# Fitting a nanobody to the flagellar chaperone FliS

The target is FliS from Domibacillus, a chaperone that assists the export of flagellin. The site is a mostly helical surface with adjoining loops, and the binder is a 122-residue nanobody.

Target sequence: MNRKQAREMYVQNAIATASPVEMASLLLQESIKCMKKAKVSMEGSNRFEQNLHLKRAQQCIMEIVPFLNEKTKEGQSVSIVYRRINAMLVEANVKSDLVLIDEAERMVSSLYQAWQDSRKPQ

Starting nanobody: QVQLVESGGGLVQAGGSLRLSCAASGRTSSINIMGWFRQAPGKERDIVAAIFVRIGLAYYADSVKGRFTISRDNAKNTVYLQMNSLKPEDTAVYYCNAKVPKPGSTSLADSWGQGTQVTVSS

The two are predicted to dock like this:
């Protein structure tokens, strides 16, 4: 793809609407930030901040689900992964489990990269 | 199903500030994202900022980061754009936008306001 074709694709995407990819990427990045803050809070035994950050991470994860096409096998499979991550964050919060947060963060990072990879080269 | 009314535009000198307001009415509980777009003469309509109304997460175009702030007042169903350090290149018609997820789809439905003129003179 040449630079002219890439520029035209990018401009059209930026103008038409915020795409599901851009919105999902924003939500996943925010969730990762919140998980990192939750780990710091957990290490400092700050249960109030731990809960605040993990609930926000969960909210970001669950806001992605409406963007998925659950009529397809791929959409159903991905929806299950997001719901599993949400459940992992609930459990990590209840148990103050740093290892479970680390695993959830790795899964979210993989999903973020998958969303970025689904964008065609400009 | 959703009506949007902008206000707060006007003429301001470079370096000045303006605050835009967008009041939503109708089926406002279905709104997922609200935001601001702008269109200068002879140019395409570009995203400026958007906010996930339920969680308060905001997106900003690179050209306005650090200068503009989007916020919401859920009690009034109103979104604000605080525009600081205005430059002549910010001159445009600013449109309020609301997005509602379509069931079973990755598509979003758009509602638009009528637009408000912002003019920044040197």
């Amino acid at each position: 793809m040449n630079r002219k074709q890439a520029r035209e694709m990018y401009v059209q995407n930026a103008i038409a609407t915020a795409s599901p990819v851009e919105m999902a990427s924003l939500l996943l990045q925010e969730s990762i930030k919140c998980m990192k803050k939750a780990k710091v809070s957990m290490e400092g035994s700050n249960r109030f901040e731990q809960n605040l950050h993990l609930k926000r991470a969960q909210q970001c994860i669950m806001e992605i689900v409406p963007f998925l096409n659950e009529k397809t096998k791929e959409g159903q499979s991905v929806s299950i992964v997001y719901r599993r991550i949400n459940a992992m964050l609930v459990e990590a919060n209840v148990k103050s489990d740093l290892v479970l947060i680390d695993e959830a963060e790795r899964m979210v990072s993989s999903l973020y990269q998958a969303w970025q990879d689904s964008r065609k080269p400009q | 199903q959703v009506q949007l009314v902008e206000s707060g535009g006007g003429l301001v000198q470079a370096g000045g500030s303006l605050r835009l307001s967008c009041a939503a009415s109708g089926r406002t509980s279905s709104i997922n994202i609200m935001g601001w777009f702008r269109q200068a003469p002879g140019k395409e309509r570009d995203i400026v900022a958007a906010i996930f109304v339920r969680i308060g997460l905001a997106y900003y175009a690179d050209s306005v980061k650090g200068r503009f702030t989007i916020s919401r007042d859920n009690a009034k169903n109103t979104v604000y754009l605080q525009m600081n350090s205005l430059k002549p290149e910010d001159t445009a018609v600013y449109y309020c936008n609301a997005k509602v997820p379509k069931p079973g789809s990755t598509s979003l439905a758009d509602s638009w306001g009528q637009g408000t003129q912002v003019t920044v003179s040197s």

Residues are numbered sequentially along each chain, not by an antibody scheme. Every structure and outcome here is a computed prediction, and none is a laboratory measurement. Mutations are always in the binder, and each design is built from and compared with the incumbent, the best design so far.

## CDR2 and its partners on the target helices

Q: Should F52G with T106I be considered a predicted gain-of-binding variant? Binder Phe52 rests against target Met23, Leu26 and Leu27, while Thr106 in CDR3 grazes target Pro20 and Phe67.

A: No, it is predicted to lose binding, and the starting design remains the incumbent. The variant has no reliable placement on the target. Stripping the ring from a hydrophobic patch is a plausible cause, though T106I may contribute.

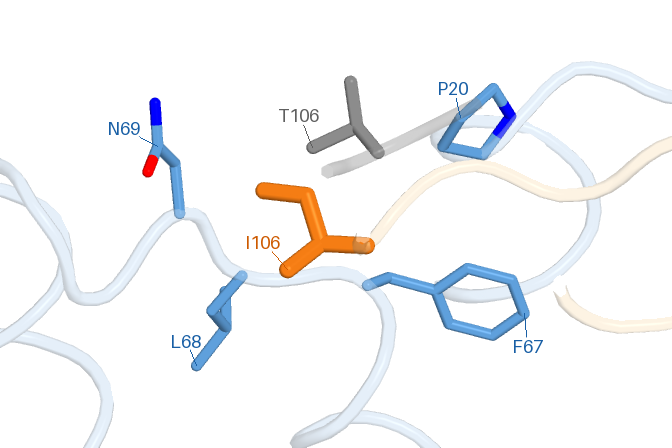
T106I is shown near target Pro20, Phe67, Leu68 and Asn69 with the variant laid onto the earlier pose, the old side chain in gray, the new in orange and target residues in blue. In every panel, a dashed line is a polar contact in that particular model; the discussion ignores those that don't recur across predictions.

Q: If the incumbent acquires F52P alone, replacing that same ring over target Met23, Leu26 and Leu27, which direction would predicted binding move?

A: Downward, most likely. Again the complex cannot be modelled with confidence. Proline is nonpolar but short, and it restricts the backbone, so it probably cannot fill the space that phenylalanine occupies.

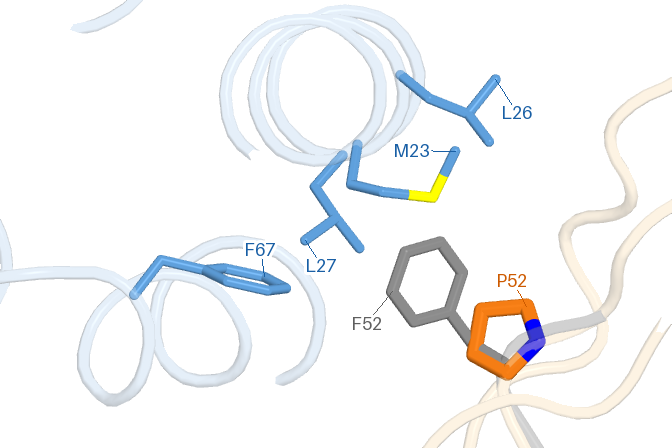
F52P is laid onto the earlier pose beside target Met23, Leu26, Leu27 and Phe67.

Q: Is predicted binding preserved with L57I and Y59V? Binder Leu57 lies against target Leu26 and Glu30, and binder Tyr59 just reaches target Leu26.

A: No, it is reduced, and no dependable pose emerges. Both replacements branch close to the backbone, and valine is much shorter than tyrosine. Either could spoil the fit of CDR2 against the helix.

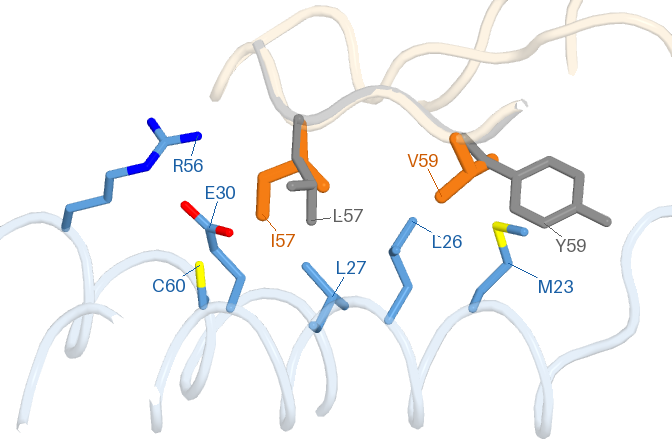
L57I and Y59V are laid onto the earlier pose near target Leu26, Leu27 and Glu30.

Q: What are R54K and D110T likely to do to binding? Binder Arg54 brushes target Glu63, and Asp110 in CDR3 has no consistent partner on the target.

A: The prediction is that they diminish it, leaving the docking uncertain. Lysine keeps the positive charge but lacks arginine's broad hydrogen-bonding tip. Still, such faint original contacts do not explain the loss.

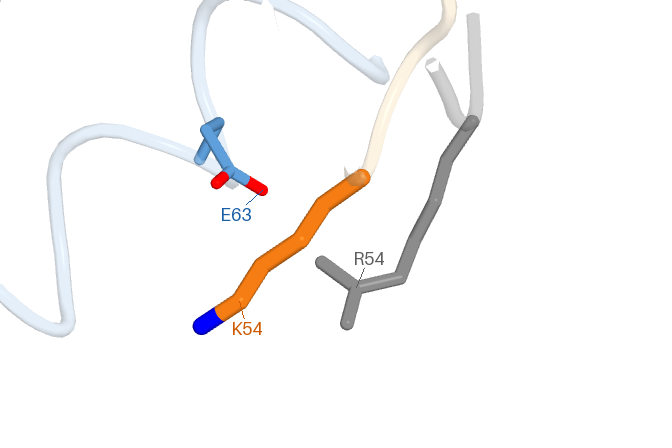
R54K is shown with target Glu63.

Q: Is binding gained or reduced with I55E and G56I? Binder Ile55 nestles against target Gln59 and Cys60 and makes a backbone hydrogen bond to target Arg56, which binder Gly56 skims.

A: Reduced, in the prediction, with no trustworthy pose. Glutamate would put a negative charge in a snug spot near target Glu63, and isoleucine may not tolerate a turn shaped around glycine. Either could be responsible.

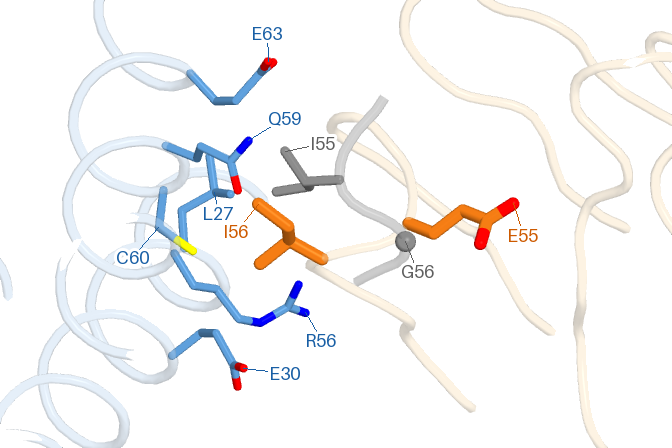
I55E and G56I are laid onto the earlier pose near target Arg56, Gln59, Cys60 and Glu63.

Q: How does I55Q with K99V compare with the incumbent? Binder Ile55 has the contacts just described, and Lys99 in CDR3 lightly touches target Ala18.

A: It is predicted to underperform, and its placement is unresolved. Glutamine is uncharged, so lost nonpolar packing at position 55 could be common to this design and the previous one. The accompanying mutations leave that unproven.

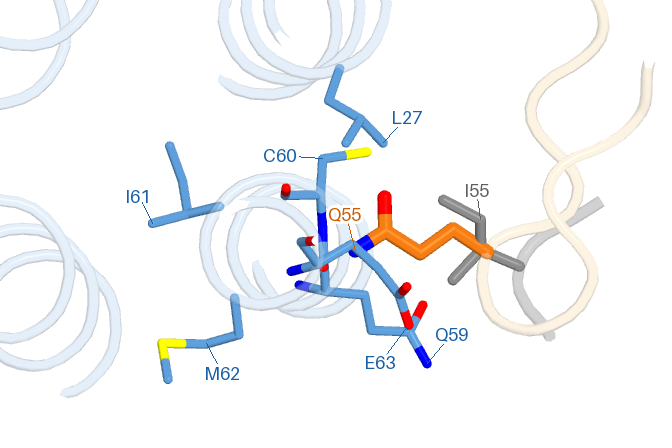
I55Q is laid onto the earlier pose near target Leu27, Gln59, Cys60 and Glu63.

## Around target Met23 and Ile15

Q: Should I33L be considered a predicted gain-of-binding variant? Binder Ile33, in CDR1, sits against target Met23.

A: Yes, it is predicted to gain binding, and it becomes the incumbent. Leu33 keeps the Met23 contact. Elsewhere, binder Leu108 picks up target Pro20, while binder Phe52 lets go of target Leu26. Moving the branch away from the backbone may let the loops settle better around this hydrophobic patch.

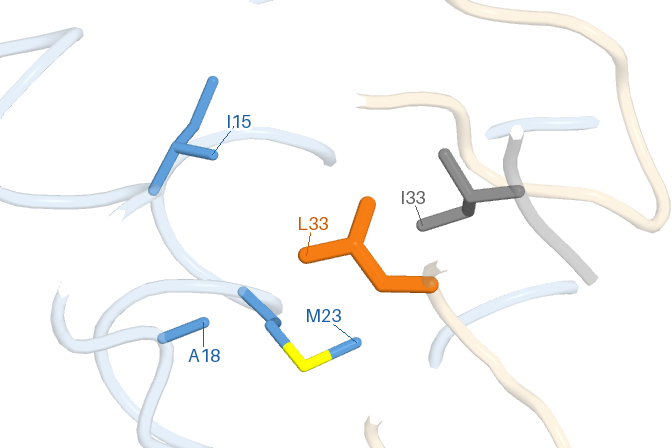
I33L is shown with target Ile15, Ala18 and Met23.

Q: Suppose the incumbent acquires Y59S, where binder Tyr59 now leans on target Val11 and Ile15. Which way would predicted binding move?

A: Steeply downward, and the incumbent stands. No convincing pose remains. Serine keeps a hydroxyl but has neither the ring nor its reach, which suggests that these nonpolar target residues need a large side chain over them.

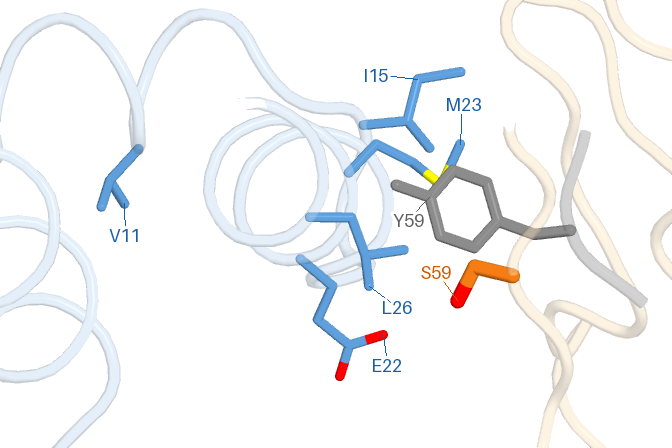
Y59S is shown with target Val11, Ile15, Met23 and Leu26.

Q: Is predicted binding preserved with G56P and L57V? Binder Gly56 is at the edge of target Arg56, and binder Leu57 presses on target Glu30.

A: No, it is reduced, and the pose shifts. Pro56 meets target Arg56, and Val57 meets target Leu26 and Glu30. Other contacts form, but binder Asn32, Ile47 and Arg54 lose their packing with target Phe67, Ile15 and Glu63, respectively. A stiffer turn or a shorter side chain may force a less favorable seating.

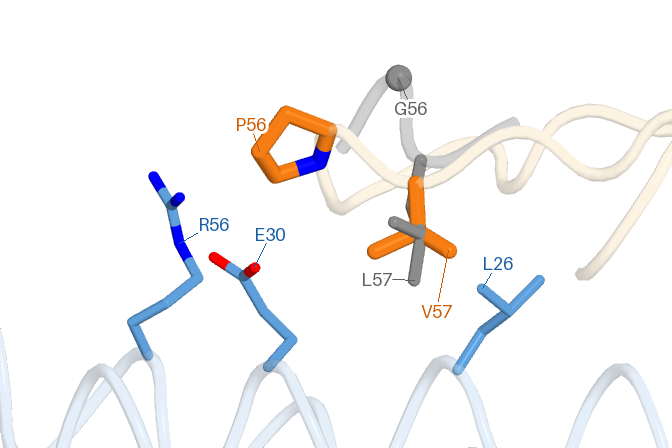
G56P and L57V are shown with target Leu26, Glu30 and Arg56, with the old binder laid onto the new pose.

## CDR3 and the rim of the site

Q: What are S105T and L108I likely to do to binding? Binder Ser105 grazes target Phe67 and Asn69, and binder Leu108 covers target Ser19, Pro20 and Met23.

A: They are predicted to enhance it, and both join I33L in the new incumbent. Each new residue keeps the same partners, so the contacts do not explain the gain. Branching near the backbone might steady CDR3, but neither mutation can be credited alone.

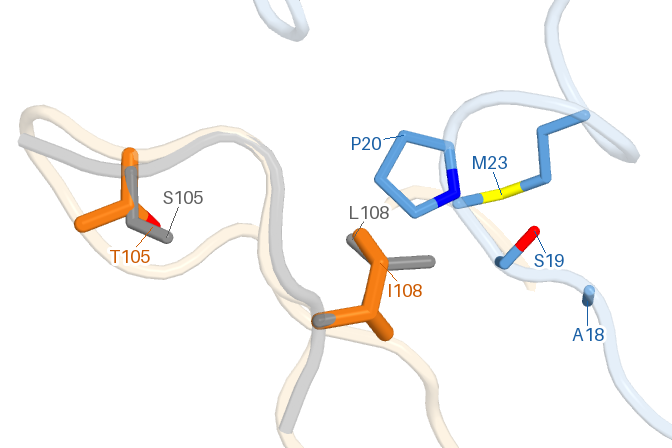
S105T and L108I are shown with target Ala18, Ser19, Pro20 and Met23.

Q: Is binding gained or reduced with A50T and G104L? Binder Ala50 only just meets target Ile15, and binder Gly104 makes a backbone hydrogen bond to target Asn69.

A: Greatly reduced, according to the prediction. Thr50 now presses on Ile15, while Leu104 loses the hydrogen bond and merely skims target Asn69 and Lys71. Binder Tyr60 gains a backbone bond to target Gln12, but binder Phe37 and Ile47 lose target Ala16 and Gln12, and binder Tyr59 loses its hydrogen bond to the target Leu26 backbone. Added bulk at either position may unsettle the interface.

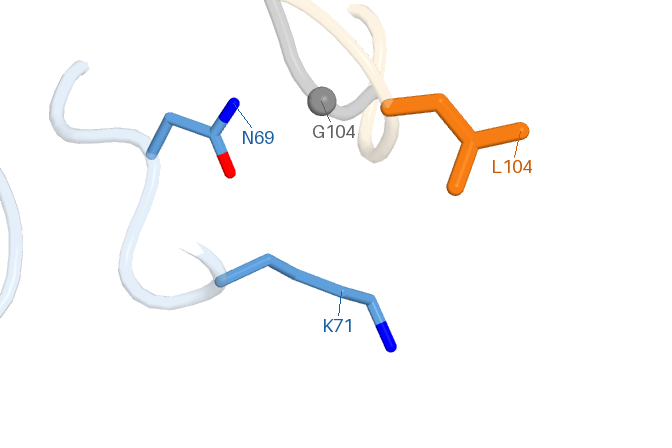
G104L is shown with target Asn69 and Lys71.

Q: How does G56R with G104R compare with the incumbent? These binder glycines respectively brush target Arg56 and hydrogen-bond through the backbone to target Asn69.

A: It is predicted to underperform. The new arginine at 56 still only brushes target Arg56, a like charge, and Arg104 finds no lasting partner. Binder Phe52 regains target Leu26, but the Tyr59 hydrogen bond disappears, as does the packing of binder Ile47 and Asp62 with target Gln12 and Glu8. Both replacements tried at 104 lose the Asn69 bond, hinting that this loop shape needs glycine.

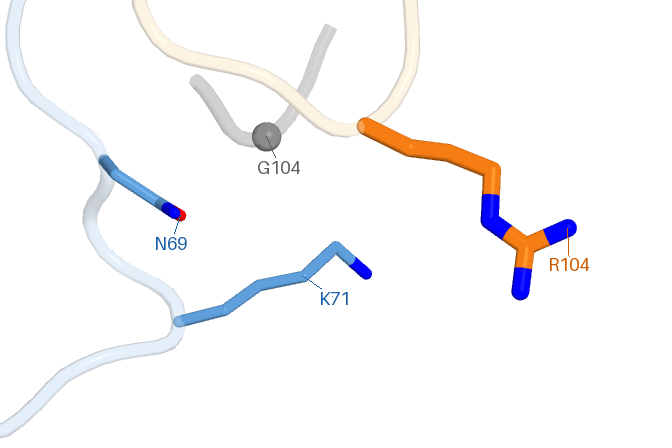
G104R is shown with target Asn69 and Lys71.

Q: Should I55V with T106R be considered a predicted gain-of-binding variant? Binder Ile55 bonds to target Arg56 and fits against target Gln59, Cys60 and Glu63, while binder Thr106 lies at the fringe of target Pro20 and Phe67.

A: No, it is predicted to lose binding. Val55 keeps its other partners but no longer reaches Cys60, and Arg106 only grazes target Pro20 and Ser118. Binder Asn32 gains a hydrogen bond to target Glu63, and the changes at binder Phe52, Tyr59, Ile47 and Asp62 repeat those of the previous design. Valine may be too short, though the arginine could share the blame.

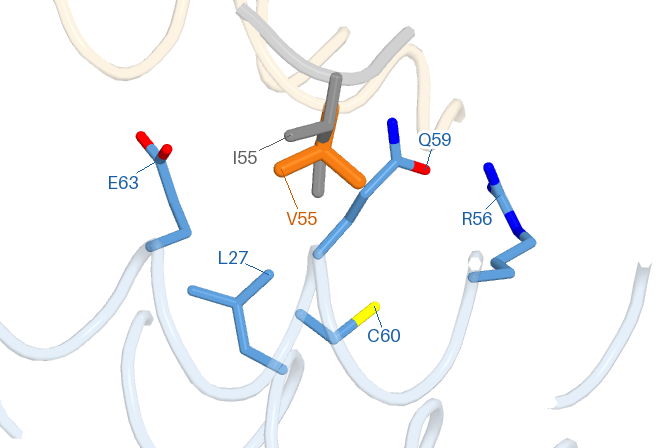
I55V is shown with target Arg56, Gln59, Cys60 and Glu63.

Q: If the incumbent acquires P101Q and P103R, where would predicted binding go? Binder Pro101 rests on target Phe67, and binder Pro103 makes no regular contact.

A: Sharply upward, and this becomes the incumbent. Gln101 lies against target Pro66 and hydrogen-bonds to its backbone, while Arg103 has no steady partner. Binder Thr106 comes to rest on target Asn69, although binder Gly104 loses its bond there and binder Leu33 leaves target Met23. The new hydrogen bond may help, as may freeing the loop from two prolines, but the pair's effects cannot be separated.

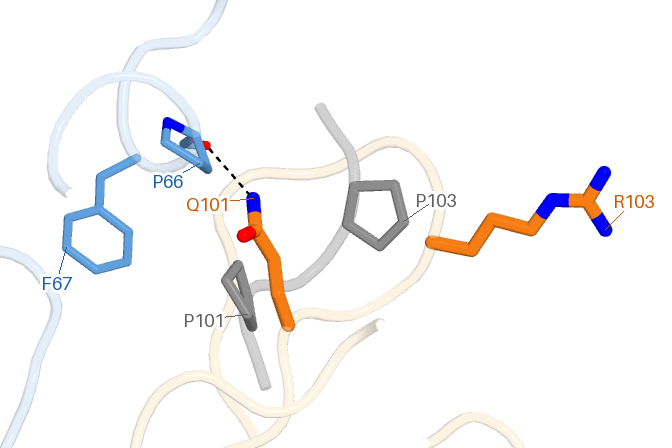
P101Q and P103R are shown with target Pro66 and Phe67.

## The hydrophobic patch and its borders

Q: Is predicted binding preserved with F52Y? Binder Phe52 currently sits on target Met23 and Leu27.

A: No, it is heavily reduced. Tyr52 keeps both contacts and adds a hydrogen bond to the Met23 backbone. Binder Gln101 also reaches target Phe67, but binder Lys99 loses its bond to the target Thr17 backbone. Burying a hydroxyl here probably costs more than the new bond repays. With the glycine and proline results, this suggests a need for a large, wholly nonpolar side chain.

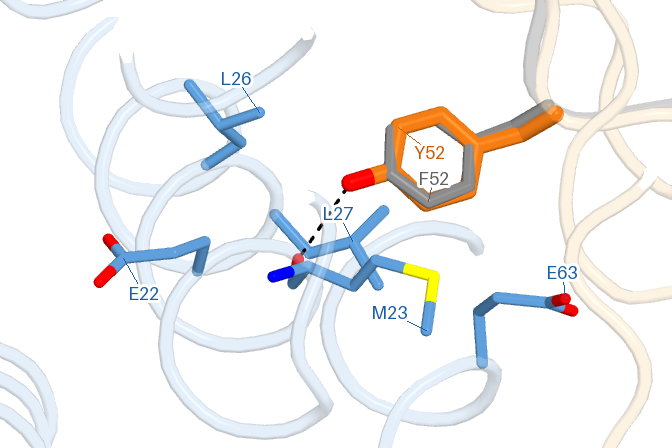
F52Y is shown with target Met23, Leu26, Leu27 and Glu63.

Q: What is L57Q likely to do to binding? Binder Leu57 lies along target Glu30.

A: It is predicted to diminish it. Gln57 stays against Glu30 and hydrogen-bonds to both it and target Arg56. Exposed bonds like these compete with water and may not repay the loss of leucine's fit. The isoleucine and valine designs also fell behind, albeit with second mutations, so shape may matter as well as polarity.

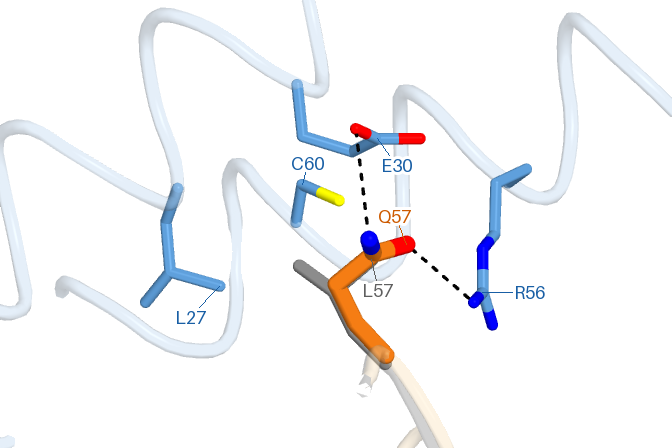
L57Q is shown with target Leu27, Glu30, Arg56 and Cys60.

Q: Is binding gained or reduced with T106L? Binder Thr106 now sits against target Asn69.

A: Reduced, in the prediction. Leu106 trades Asn69 for target Phe67 and Leu68. Despite the hydrophobic match, a larger residue may sit awkwardly in this loop, which would also fit the isoleucine and arginine designs.

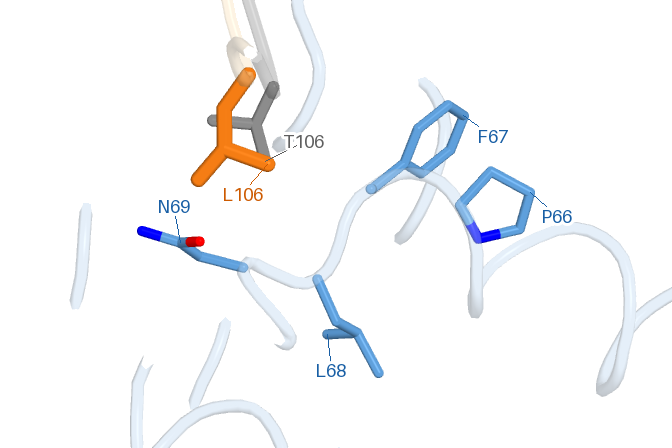
T106L is shown with target Pro66, Phe67, Leu68 and Asn69.

## The interface as a whole

The best design carries I33L, P101Q, P103R, S105T and L108I. Its predicted binding is far better than that of the starting nanobody, and its interface is modelled with confidence.

Final nanobody: QVQLVESGGGLVQAGGSLRLSCAASGRTSSINLMGWFRQAPGKERDIVAAIFVRIGLAYYADSVKGRFTISRDNAKNTVYLQMNSLKPEDTAVYYCNAKVQKRGTTSIADSWGQGTQVTVSS

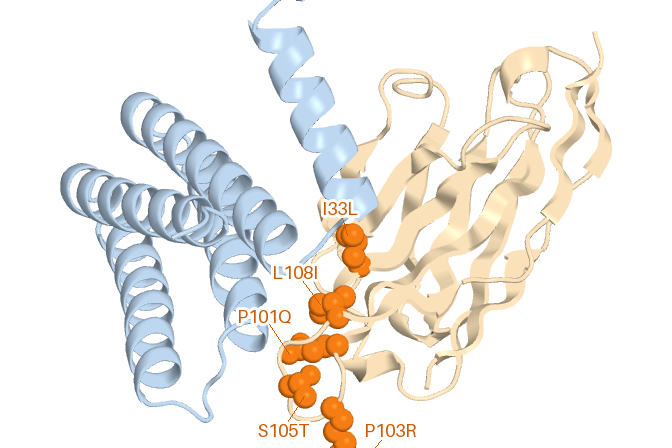
The final complex is shown with the target in pale blue, the binder in pale orange and side chains that differ from the start as orange spheres.

The predictions favor closely fitted nonpolar side chains over the target helices. Binder Phe52 covers target Met23 and Leu27, Ile55 meets target Cys60, Leu57 lies along target Glu30, and Ile108 covers target Pro20 and Met23. Binder Tyr59 spans target Val11, Ile15 and Leu26, with framework Phe37 and Ile47 nearby on target Ala16. Leucine is preferred to isoleucine at binder position 33, although its direct contact does not persist.

Around that core, the favored design uses polar links. Binder Arg54 forms a salt bridge with target Glu63, while binder Lys99 and Gln101 hydrogen-bond to the backbones of target Thr17 and Pro66. Binder Gly104 makes a backbone bond to target Lys71, and the small Thr106 sits against target Asn69.

The predictions argue against shrinking binder Phe52 or Tyr59, adding polar groups at 52 or 57, and enlarging Thr106. On the weaker evidence of paired mutations, they also favor keeping Ile55 and the glycines at 56 and 104. On this target, an added hydrogen bond looks like a poor trade when it compromises a good nonpolar fit.